Walking through an antibody interface on a DUF4160 domain-containing protein

R54 is the residue to find first on this target. It is a positively charged side chain on a helix, and in the starting design three acidic residues of the antibody gather around it. The target is a DUF4160 domain-containing protein from Gammaproteobacteria, and the binder is an antibody Fv, a paired VH and VL. Every structure here is computed, and each reported effect rests on how a structure prediction model scores the interface, not on a measurement.

Target sequence: MPEICRFYGIIIRMYLIDNEHPPRHVHIKYGDYEAIMELMNLNIIDGCLPKKCRQLVREWAEAHQEELIEMRDSQTPQNCPFGVSYEISRF
Starting binder sequence: VH: QVQLVQSGAEVKKPGASVKVSCKASGYTSTNLYVHWVRQAPGQGLEWMGETPFFAEGETYNEKFKGKATMTRDTSTSTAYMELSSLRSEDTAVYYCTIDSDSSPESNYWGQGTLVTVSS VL: DIVMTQTPLSLSVTPGQPASISCRSSQSLLNGTLLIFLEWYLQKPGQSPKLLIYKGSNRASGVPDRFSGSGSGTGFTLKISRVEAEDVGVYYCFQSLSDTLTFGGGTKLEIK

Structure prediction before any mutation:
């Protein structure tokens, strides 16, 4: 599962292979917490995150929602929304 | 507008359990977290824990692990908090409250449920 | 747990006069970001709490502009520029930086 972004102890991963089903989503890891956020409305659809974490993730995701959807749909690396550095790996 | 309506006041004996309900209506988003907050008579507010309303998971204040169990039924838009092995120290008003990260300028509180534990 | 300490415990204010309530956290509520994980609530007599301030300084919906929040790391202040009779109640600060969320002990505001 490729890591596409990391900030403030939060790890964001996206499957970039065509065996993921709707809704389009990312996986979030923060310490022992795990969650899934869908990309159309940025709702947490599985798991639970501390309030700090979900506030940080939402601010990040709102700024980059279009890029995240394009990255998922095209299955290709794009520029990191926090400037020129983010990490994308493919399976 | 979002409204939270809680179940009515309860009087219980020590050792019993109680389940407080919190019915939500009027919401337009599913990005909601339910919190439970207690207020003992004449005391301040104490956070007990939270659950996402439309996903699996809970986070408990360590003080209330084993005492409180938070659940929800999405088909009835109702959150629940059950207190077990009640003692007189559990006498308090229990509030449910909902926030949404997409609308941080607003939160909503239930009217509170008084639970009285007396012999 | 992050301990939130409020001062004063109570205050009496003549209507029309300013009031200031302080809250100190045991840890910085800035997590290496510009985000502030602090809220202020008012509980009027016989009512549920209501959100006044979120993210340190933003007024919640419907809150009059006489209320303002400010802060610097571990110290936070709620100010009321001109106290009105409807402002009576208990004010709580609240942190959301840690996994366990905590309220301050409260500050009771009364009309003198």
């Amino acid at each position: 599962m490729p890591e596409i972004c990391r900030f403030y102890g939060i790890i964001i991963r996206m499957y970039l292979i065509d065996n993921e089903h709707p809704p389009r989503h990312v996986h979030i890891k923060y310490g022992d917490y795990e969650a899934i956020m869908e990309l159309m409305n940025l709702n947490i659809i599985d798991g639970c995150l501390p309030k700090k974490c979900r506030q940080l993730v939402r601010e990040w995701a709102e700024a980059h929602q279009e890029e995240l959807i394009e990255m998922r749909d095209s299955q290709t690396p794009q520029n990191c929304p926090f400037g020129v550095s983010y990490e994308i790996s493919r399976f | 507008q979002v409204q939270l309506v809680q179940s009515g006041a309860e009087v219980k004996k020590p050792g019993a359990s109680v389940k407080v309900s919190c019915k939500a209506s009027g919401y337009t988003s599913t990005n909601l977290y339910v919190h439970w907050v207690r207020q003992a008579p004449g005391q301040g507010l104490e956070w007990m824990g939270e659950t996402p309303f439309f996903a699996e998971g809970e986070t408990y204040n360590e003080k209330f692990k084993g005492k409180a169990t938070m659940t929800r039924d999405t088909s009835t838009s109702t959150a629940y908090m059950e207190l077990s092995s009640l003692r007189s120290e559990d006498t308090a008003v229990y509030y449910c409250t909902i926030d949404s990260d997409s609308s941080p300028e607003s939160n909503y509180w239930g009217q509170g449920t008084l639970v009285t534990v007396s012999s | 747990d992050i301990v939130m300490t409020q001062t004063p415990l109570s205050l009496s204010v003549t209507p029309g006069q300013p009031a200031s309530i302080s809250c100190r956290s045991s840890q910085s509520l800035l997590n290496g970001t510009l985000l502030i994980f602090l809220e202020w609530y008012l509980q009027k007599p016989g009512q549920s709490p209501k959100l006044l301030i979120y993210k340190g300084s933003n007024r919640a919906s419907g809150v009059p502009d006489r209320f303002s929040g400010s802060g610097s790391g571990t110290g936070f202040t709620l100010k009321i520029s001109r106290v009105e009779a409807e402002d009576v109640g208990v004010y709580y600060c609240f942190q959301s930086l840690s996994d366990t969320l905590t309220f301050g002990g409260g500050t009771k505001l009364e009309i003198k």

Binder residues carry the prefix H: or L: for their chain, and target residues have no prefix. Numbers simply count along each chain, so they do not follow an antibody numbering scheme.

In the starting model, H:E50, H:D99 and H:D101 form salt bridges with R54, and H:D99 also reaches K51. The light chain covers the rest of the helix. L:F37 lies against K52, Q55 and L56, L:E39 pairs with K51, and L:K55 pairs with E59. Around the helix are loop residues such as N43, C48 and P50, and the aromatic residues Y8 and Y33. This design is the first baseline. Each candidate mutates the current baseline, and a candidate replaces it only if it is predicted to be better.

The first candidate is H:A55K, in CDR-H2, and it is predicted to be damaging. In the baseline, the small H:A55 rests against D46. The lysine instead uses its side chain to hydrogen-bond to the backbone of G47. H:E50 gains a hydrogen bond to the backbone of K51, while L:D99 loses its contact with P50. The new hydrogen bonds do not bring a better prediction, and the contacts do not say why. The baseline is unchanged.

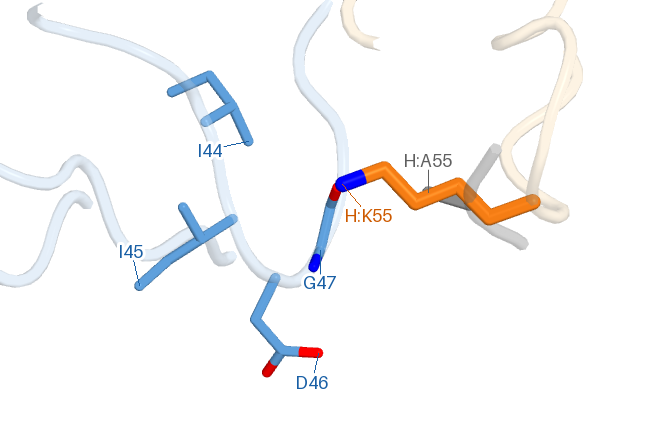
H:A55K near I44, D46 and G47 of the target, with the old side chain in gray, the new one in orange and the target's residues in blue. In every panel, a dashed line is a polar contact in that particular model; only those that persist from model to model count as bonds in the text.

Next comes L:T33F, in CDR-L1, also predicted to be damaging. The threonine sits against Y8, whereas the phenylalanine lies against E59, W60 and Y86. That is more contact rather than less, so the contact list does not explain the result. The baseline stays as it was.

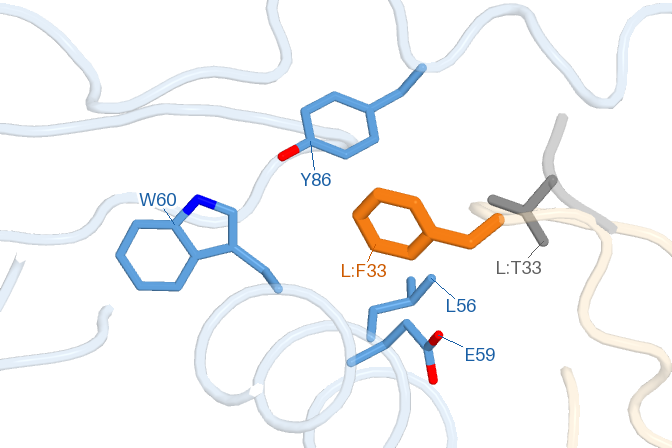
L:T33F beside L56, E59, W60 and Y86 of the target.

L:D99E, in CDR-L3, is predicted to be tolerated, with no real change either way. L:D99 hydrogen-bonds to Y33 and touches P50. The glutamate keeps the hydrogen bond and leans on Y33 but gives up P50. The likely reason for the small effect is that both side chains are acidic and differ only in length. With no gain, the mutation is not carried forward.

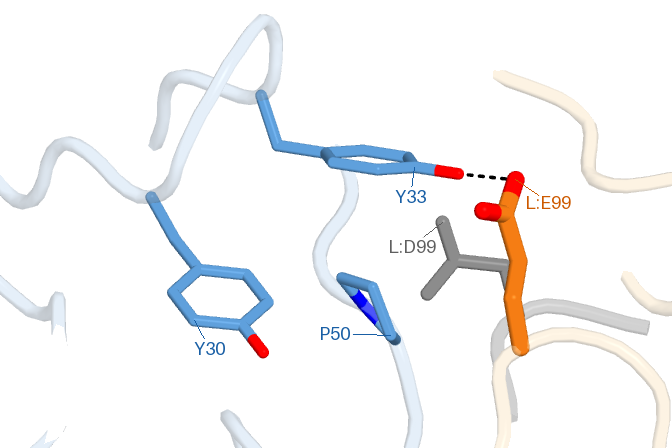
L:D99E near Y30, Y33 and P50 of the target.

The mutation L:L97M, also in CDR-L3, is predicted to be advantageous. Leucine and methionine both rest on K52, so the direct contact is the same in kind. Elsewhere, L:N31 now meets Y8. Both side chains are hydrophobic and similar in size, and the contacts give no firm reason for the gain. L:M97 becomes part of the new baseline.

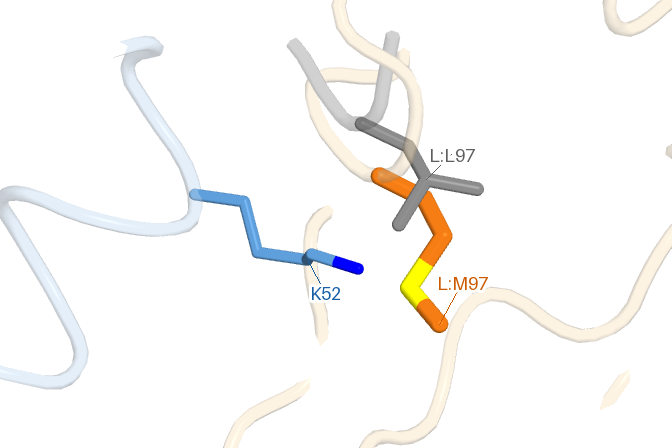
L:L97M against K52 of the target.

With L:M97 in place, L:T33F is tried again, and again it is predicted to be damaging. L:T33 now only comes near Y8. The phenylalanine reaches F7, Y8, L56 and W60, which looks like a good hydrophobic setting. The backbone of L:M97 also gains a hydrogen bond to K52, but L:N31 loses Y8. As before, added contact does not bring a better prediction, and the contacts leave this unexplained. The baseline holds.

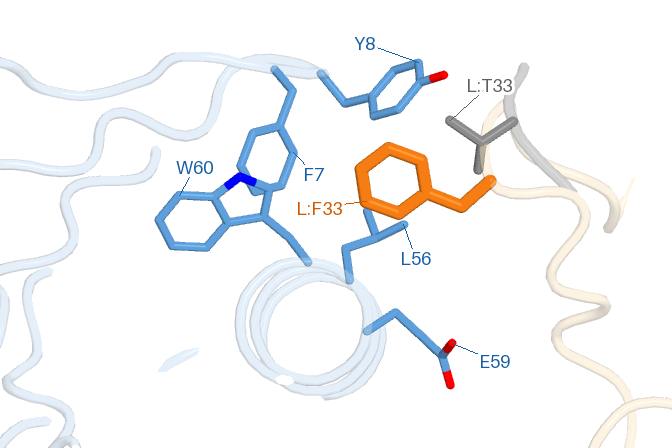
L:T33F among F7, Y8, L56, E59 and W60 of the target.

L:F37Y changes the aromatic residue of CDR-L1 that lies along the helix, and it is predicted to be damaging. L:F37 covers K52, Q55 and L56. The tyrosine keeps K52 and Q55, and its side chain hydrogen-bonds to the backbone of K52, but it loses L56. A plausible reason is that the added hydroxyl makes the ring more polar where a purely hydrophobic one had met L56. The phenylalanine stays.

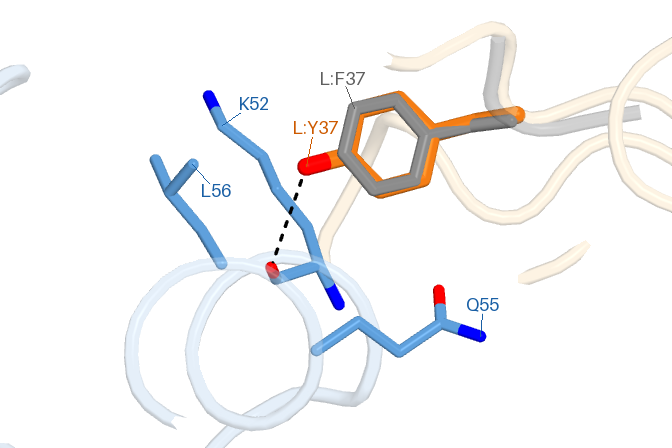
L:F37Y over K52, Q55 and L56 of the target.

One candidate combines three mutations, H:P52N/L:G32W/L:D99L, and together they are predicted to be damaging. H:P52 had rested on C48, and the asparagine's side chain instead hydrogen-bonds to the backbones of I44 and G47. L:G32 had only been near Y8, and the tryptophan covers Y8 while its backbone hydrogen-bonds to it. At L:99, leucine keeps the contacts with Y33 and P50 that aspartate had. L:N31 loses Y8, and the backbone of L:M97 gains a hydrogen bond to K52. Nothing here separates the three mutations, so none can be blamed alone. The baseline is kept.

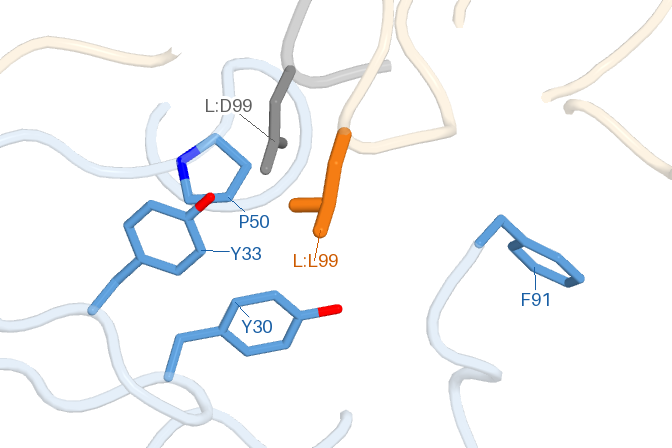
L:D99L near Y30, Y33, P50 and F91 of the target.

H:T30G, in CDR-H1, is predicted to be tolerated. In the starting design H:T30 hydrogen-bonds to N43, but in the current baseline it only comes close to that residue, and glycine does the same. There is probably little effect because there was little side-chain contact to lose. The baseline keeps its threonine.

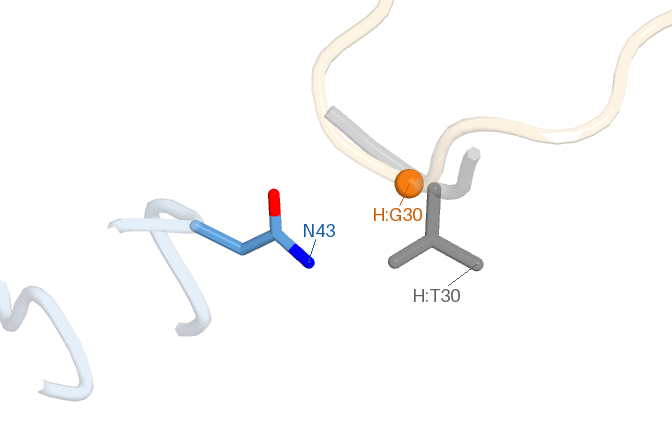
H:T30G next to N43 of the target.

L:L35N, in CDR-L1, is predicted to be advantageous, although its contacts shrink. L:L35 touches Q55, L56 and E59, and the asparagine touches only L56. H:N31 also loses N43, and the salt bridge between L:K55 and E59 disappears. On contacts alone this should look like a loss, so they do not explain the gain. L:N35 joins L:M97 in the new baseline.

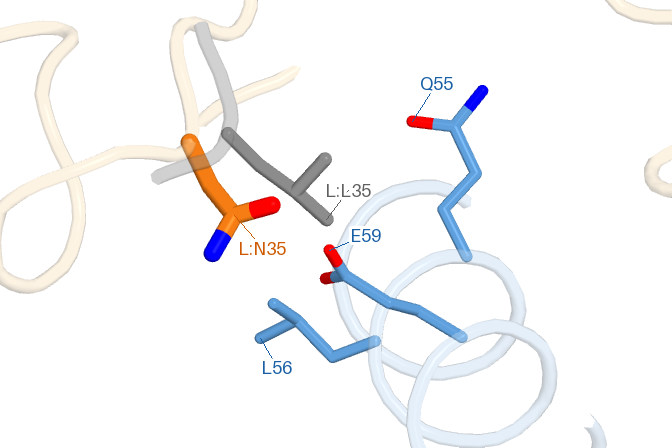
L:L35N near Q55, L56 and E59 of the target.

On this baseline L:T33F is tried once more, and it is predicted to be strongly damaging. L:T33 has no lasting contact with the target here, and the model cannot place the phenylalanine with any confidence. That leaves no reliable contacts from which to reason. The threonine remains.

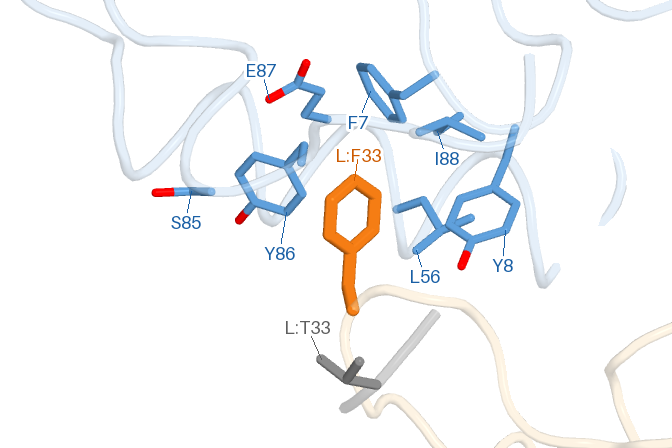
L:T33F shown with F7, Y8, L56 and Y86 among the target residues.

L:F37Y also returns, and it is again predicted to be damaging. The tyrosine keeps Q55 and L56 and exchanges K52 for E59. Around it, L:N31 loses Y8, L:N35 loses L56 and L:M97 loses K52. As before, the extra polarity of tyrosine may be the cause, this time with several neighboring contacts lost as well. The baseline does not move.

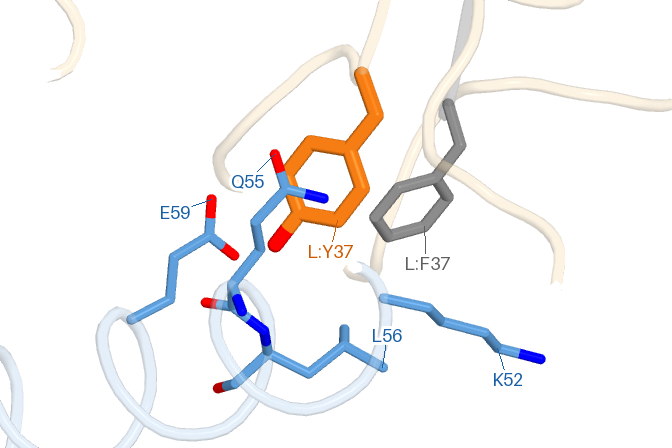
L:F37Y beside K52, Q55, L56 and E59 of the target.

H:D101Y, in CDR-H3, is predicted to be damaging. H:D101 lies against R54 and forms a salt bridge with it. The tyrosine touches I44, R54 and R58, and its side chain hydrogen-bonds to the backbone of L42. H:N31 also gains contact with N43 and hydrogen bonds to N43 and the backbone of I44, while H:S102 loses R58. The likely cost is the negative charge, which the new contacts do not replace beside a positive arginine. The aspartate is kept.

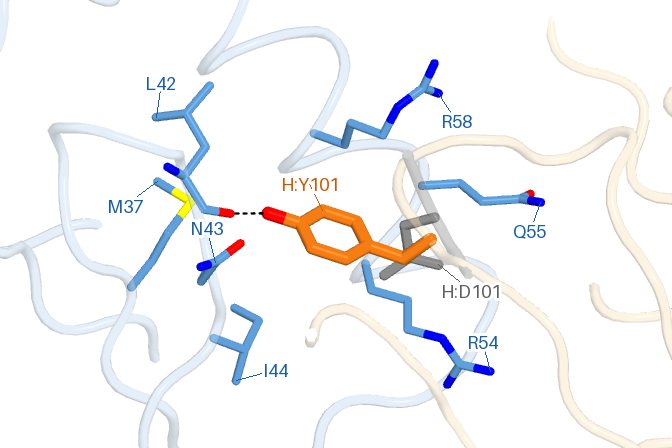
H:D101Y among L42, I44, R54 and R58 of the target.

The next candidate, H:T59V/L:F94W/L:S96R, is predicted to be strongly damaging. In the baseline H:T59 lies near Y33 and C48, L:F94 lies near K51, and L:S96 rests directly on K51. The model settles on no trustworthy position for any of the three replacements. Arginine would bring a positive charge toward the positive K51, which may contribute, but the mutations came together and their effects cannot be divided. None is adopted.

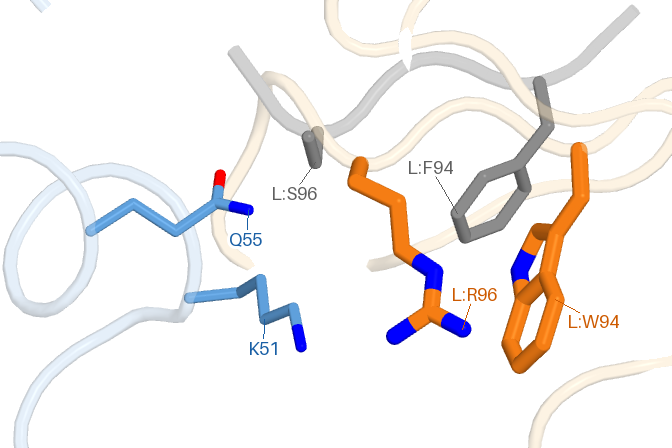
L:S96R and L:F94W near K51 and Q55 of the target.

L:F37V is predicted to be strongly damaging. The phenylalanine's contacts with K52, Q55 and L56 shrink to a slight approach to Q55. L:N31 partly fills in, touching L56 and using its side chain to hydrogen-bond to the backbone of K52, but it leaves Y8. H:D99 loses its salt bridge with R54, and H:S102 loses R58. Valine is probably too small to cover what the aromatic ring covers. The baseline stands.

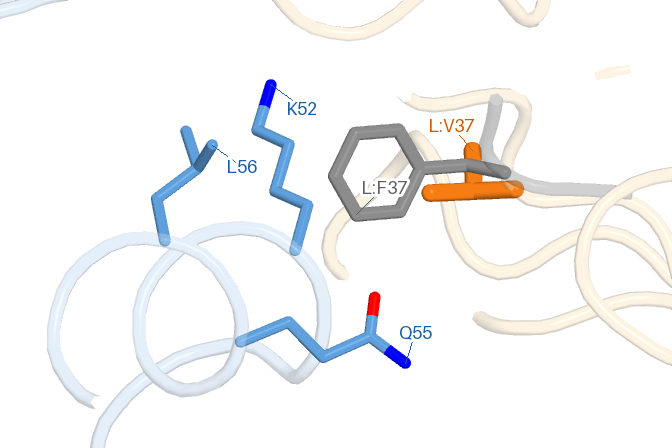
L:F37V over K52, Q55 and L56 of the target.

H:G57Y, in CDR-H2, is predicted to be damaging. The glycine only approaches C48, while the tyrosine lies against it. H:N31 regains N43, and H:A55 loses D46. Contacts are gained and lost in similar number, and they do not explain the result. The glycine stays.

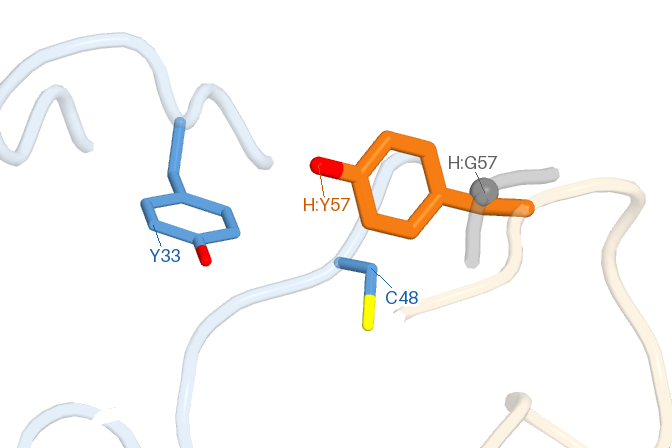
H:G57Y near Y33 and C48 of the target.

H:T59E/H:D99W/L:M97D is predicted to be strongly damaging. Before the change, H:T59 is near Y33 and C48, H:D99 forms salt bridges with K51 and R54, and L:M97 rests on K52. Afterward, none of the three new side chains has a dependable position. Losing the acid at H:D99 is a plausible part of the harm, but this candidate cannot separate it from the other two mutations. The baseline is retained.

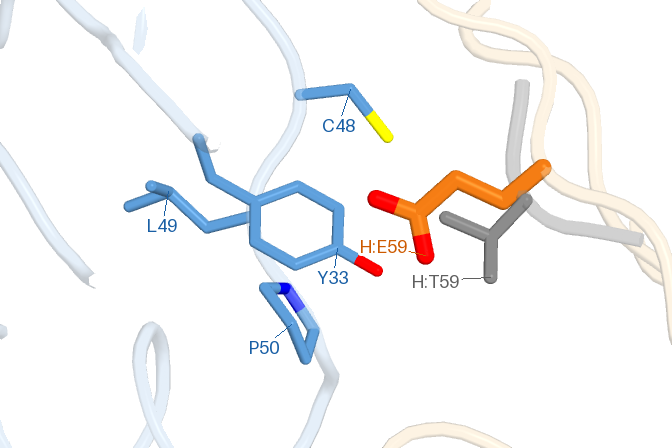
H:T59E near Y33, C48, L49 and P50 of the target, with the variant laid onto the earlier design's pose.

L:G32I/L:T33F/L:D99I is predicted to be advantageous. L:G32 had only been near Y8, and the isoleucine lies against F7 and Y8, with its backbone hydrogen-bonding to Y8. L:T33 had no steady contact, and the phenylalanine meets F7, L56, E59 and W60. At L:99, the hydrogen bond to Y33 is given up for contact with Y30, P50 and K52. On the heavy chain, the side chains of H:Y33 and H:E50 gain hydrogen bonds to the backbones of L49 and K51, and H:E50 also meets P50. H:A55 loses D46, H:S102 loses R58 and L:N31 loses Y8. The three new side chains are hydrophobic and meet several hydrophobic or aromatic target residues, which probably helps. L:T33F alone was damaging on this same baseline, so the gain depends on at least one of its partners, though which one is unknown. All three mutations enter the baseline.

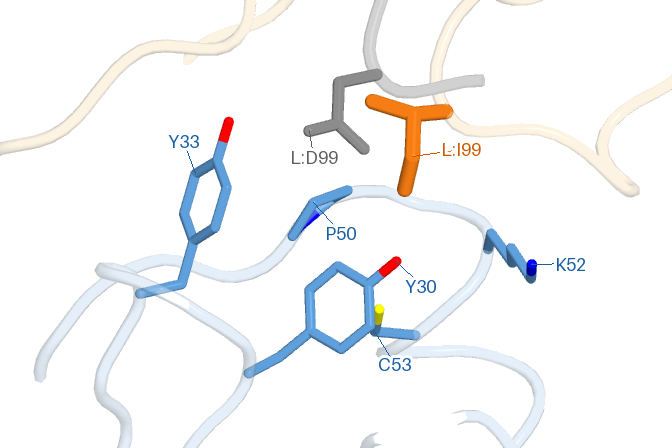
L:D99I near Y30, Y33, P50 and K52 of the target.

From there, L:F37E/L:S98F/L:I99P is predicted to be strongly damaging. L:F37 touches Q55, L56 and E59, while the glutamate keeps only Q55 and sits close to E59. L:S98 had merely been near K52, and the phenylalanine finds no steady partner. L:I99 had met Y30, P50 and K52, and the proline only approaches K52. L:F33 loses E59, L:E39 loses its salt bridge with K51, and H:Y33 gains C48. The like charges of L:E37 and E59 probably count against the candidate, but the three effects cannot be told apart. The baseline is not replaced.

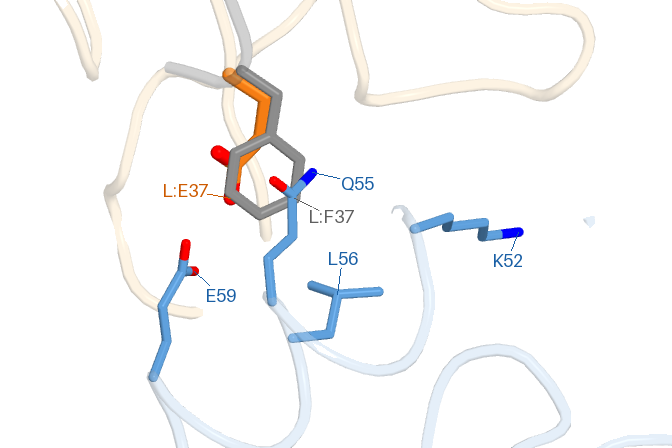
L:F37E near K52, Q55, L56 and E59 of the target.

The overall best is therefore the baseline carrying L:L97M, L:L35N and L:G32I/L:T33F/L:D99I. It is predicted to be far better than the starting design, though the model is only moderately confident in the interface. Whether it truly binds is unknown.

Final binder sequence: VH: QVQLVQSGAEVKKPGASVKVSCKASGYTSTNLYVHWVRQAPGQGLEWMGETPFFAEGETYNEKFKGKATMTRDTSTSTAYMELSSLRSEDTAVYYCTIDSDSSPESNYWGQGTLVTVSS VL: DIVMTQTPLSLSVTPGQPASISCRSSQSLLNIFLNIFLEWYLQKPGQSPKLLIYKGSNRASGVPDRFSGSGSGTGFTLKISRVEAEDVGVYYCFQSMSITLTFGGGTKLEIK

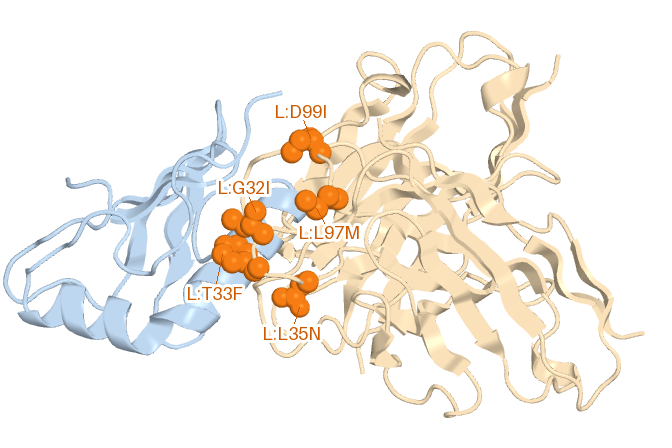
The whole final complex, with the target in pale blue, the binder in pale orange and the side chains that differ from the start as orange spheres.

What does this target want from a binder? For K51 and R54, the predictions favor acidic side chains. H:E50, H:D99 and H:D101 serve R54 in the final model, and H:E50, H:D99 and L:E39 meet K51. The evidence is firmest at H:D101, where tyrosine alone is damaging. H:D99 was changed only alongside other mutations, and H:E50 and L:E39 were never changed.

Beside Q55, L56 and E59, the predictions favor phenylalanine at L:F37. Tyrosine is damaging on two baselines and valine strongly so, which points to a side chain that is both large and free of polar groups. Glutamate also appears in a failed candidate, though with two other mutations.

Around F7, Y8, L56 and W60, and across to Y30 and P50, the predictions favor hydrophobic side chains at L:32, L:33 and L:99, but as a set. L:T33F alone is damaging three times, so the lesson is about the combination. L:99 also tolerates a swap between aspartate and glutamate in the original setting. Methionine at L:97 and asparagine at L:35 are each favored over leucine, for reasons the contacts do not reveal.

As for what to avoid, the predictions disfavor lysine at H:A55 and tyrosine at H:G57, which suggests keeping those CDR-H2 positions small. It also seems wise not to remove acids near R54 or to place an acid near E59. H:T30 matters little. Finally, a longer contact list is not a reliable guide here, since L:T33F gained contacts and was still damaging, while L:L35N lost them and was advantageous.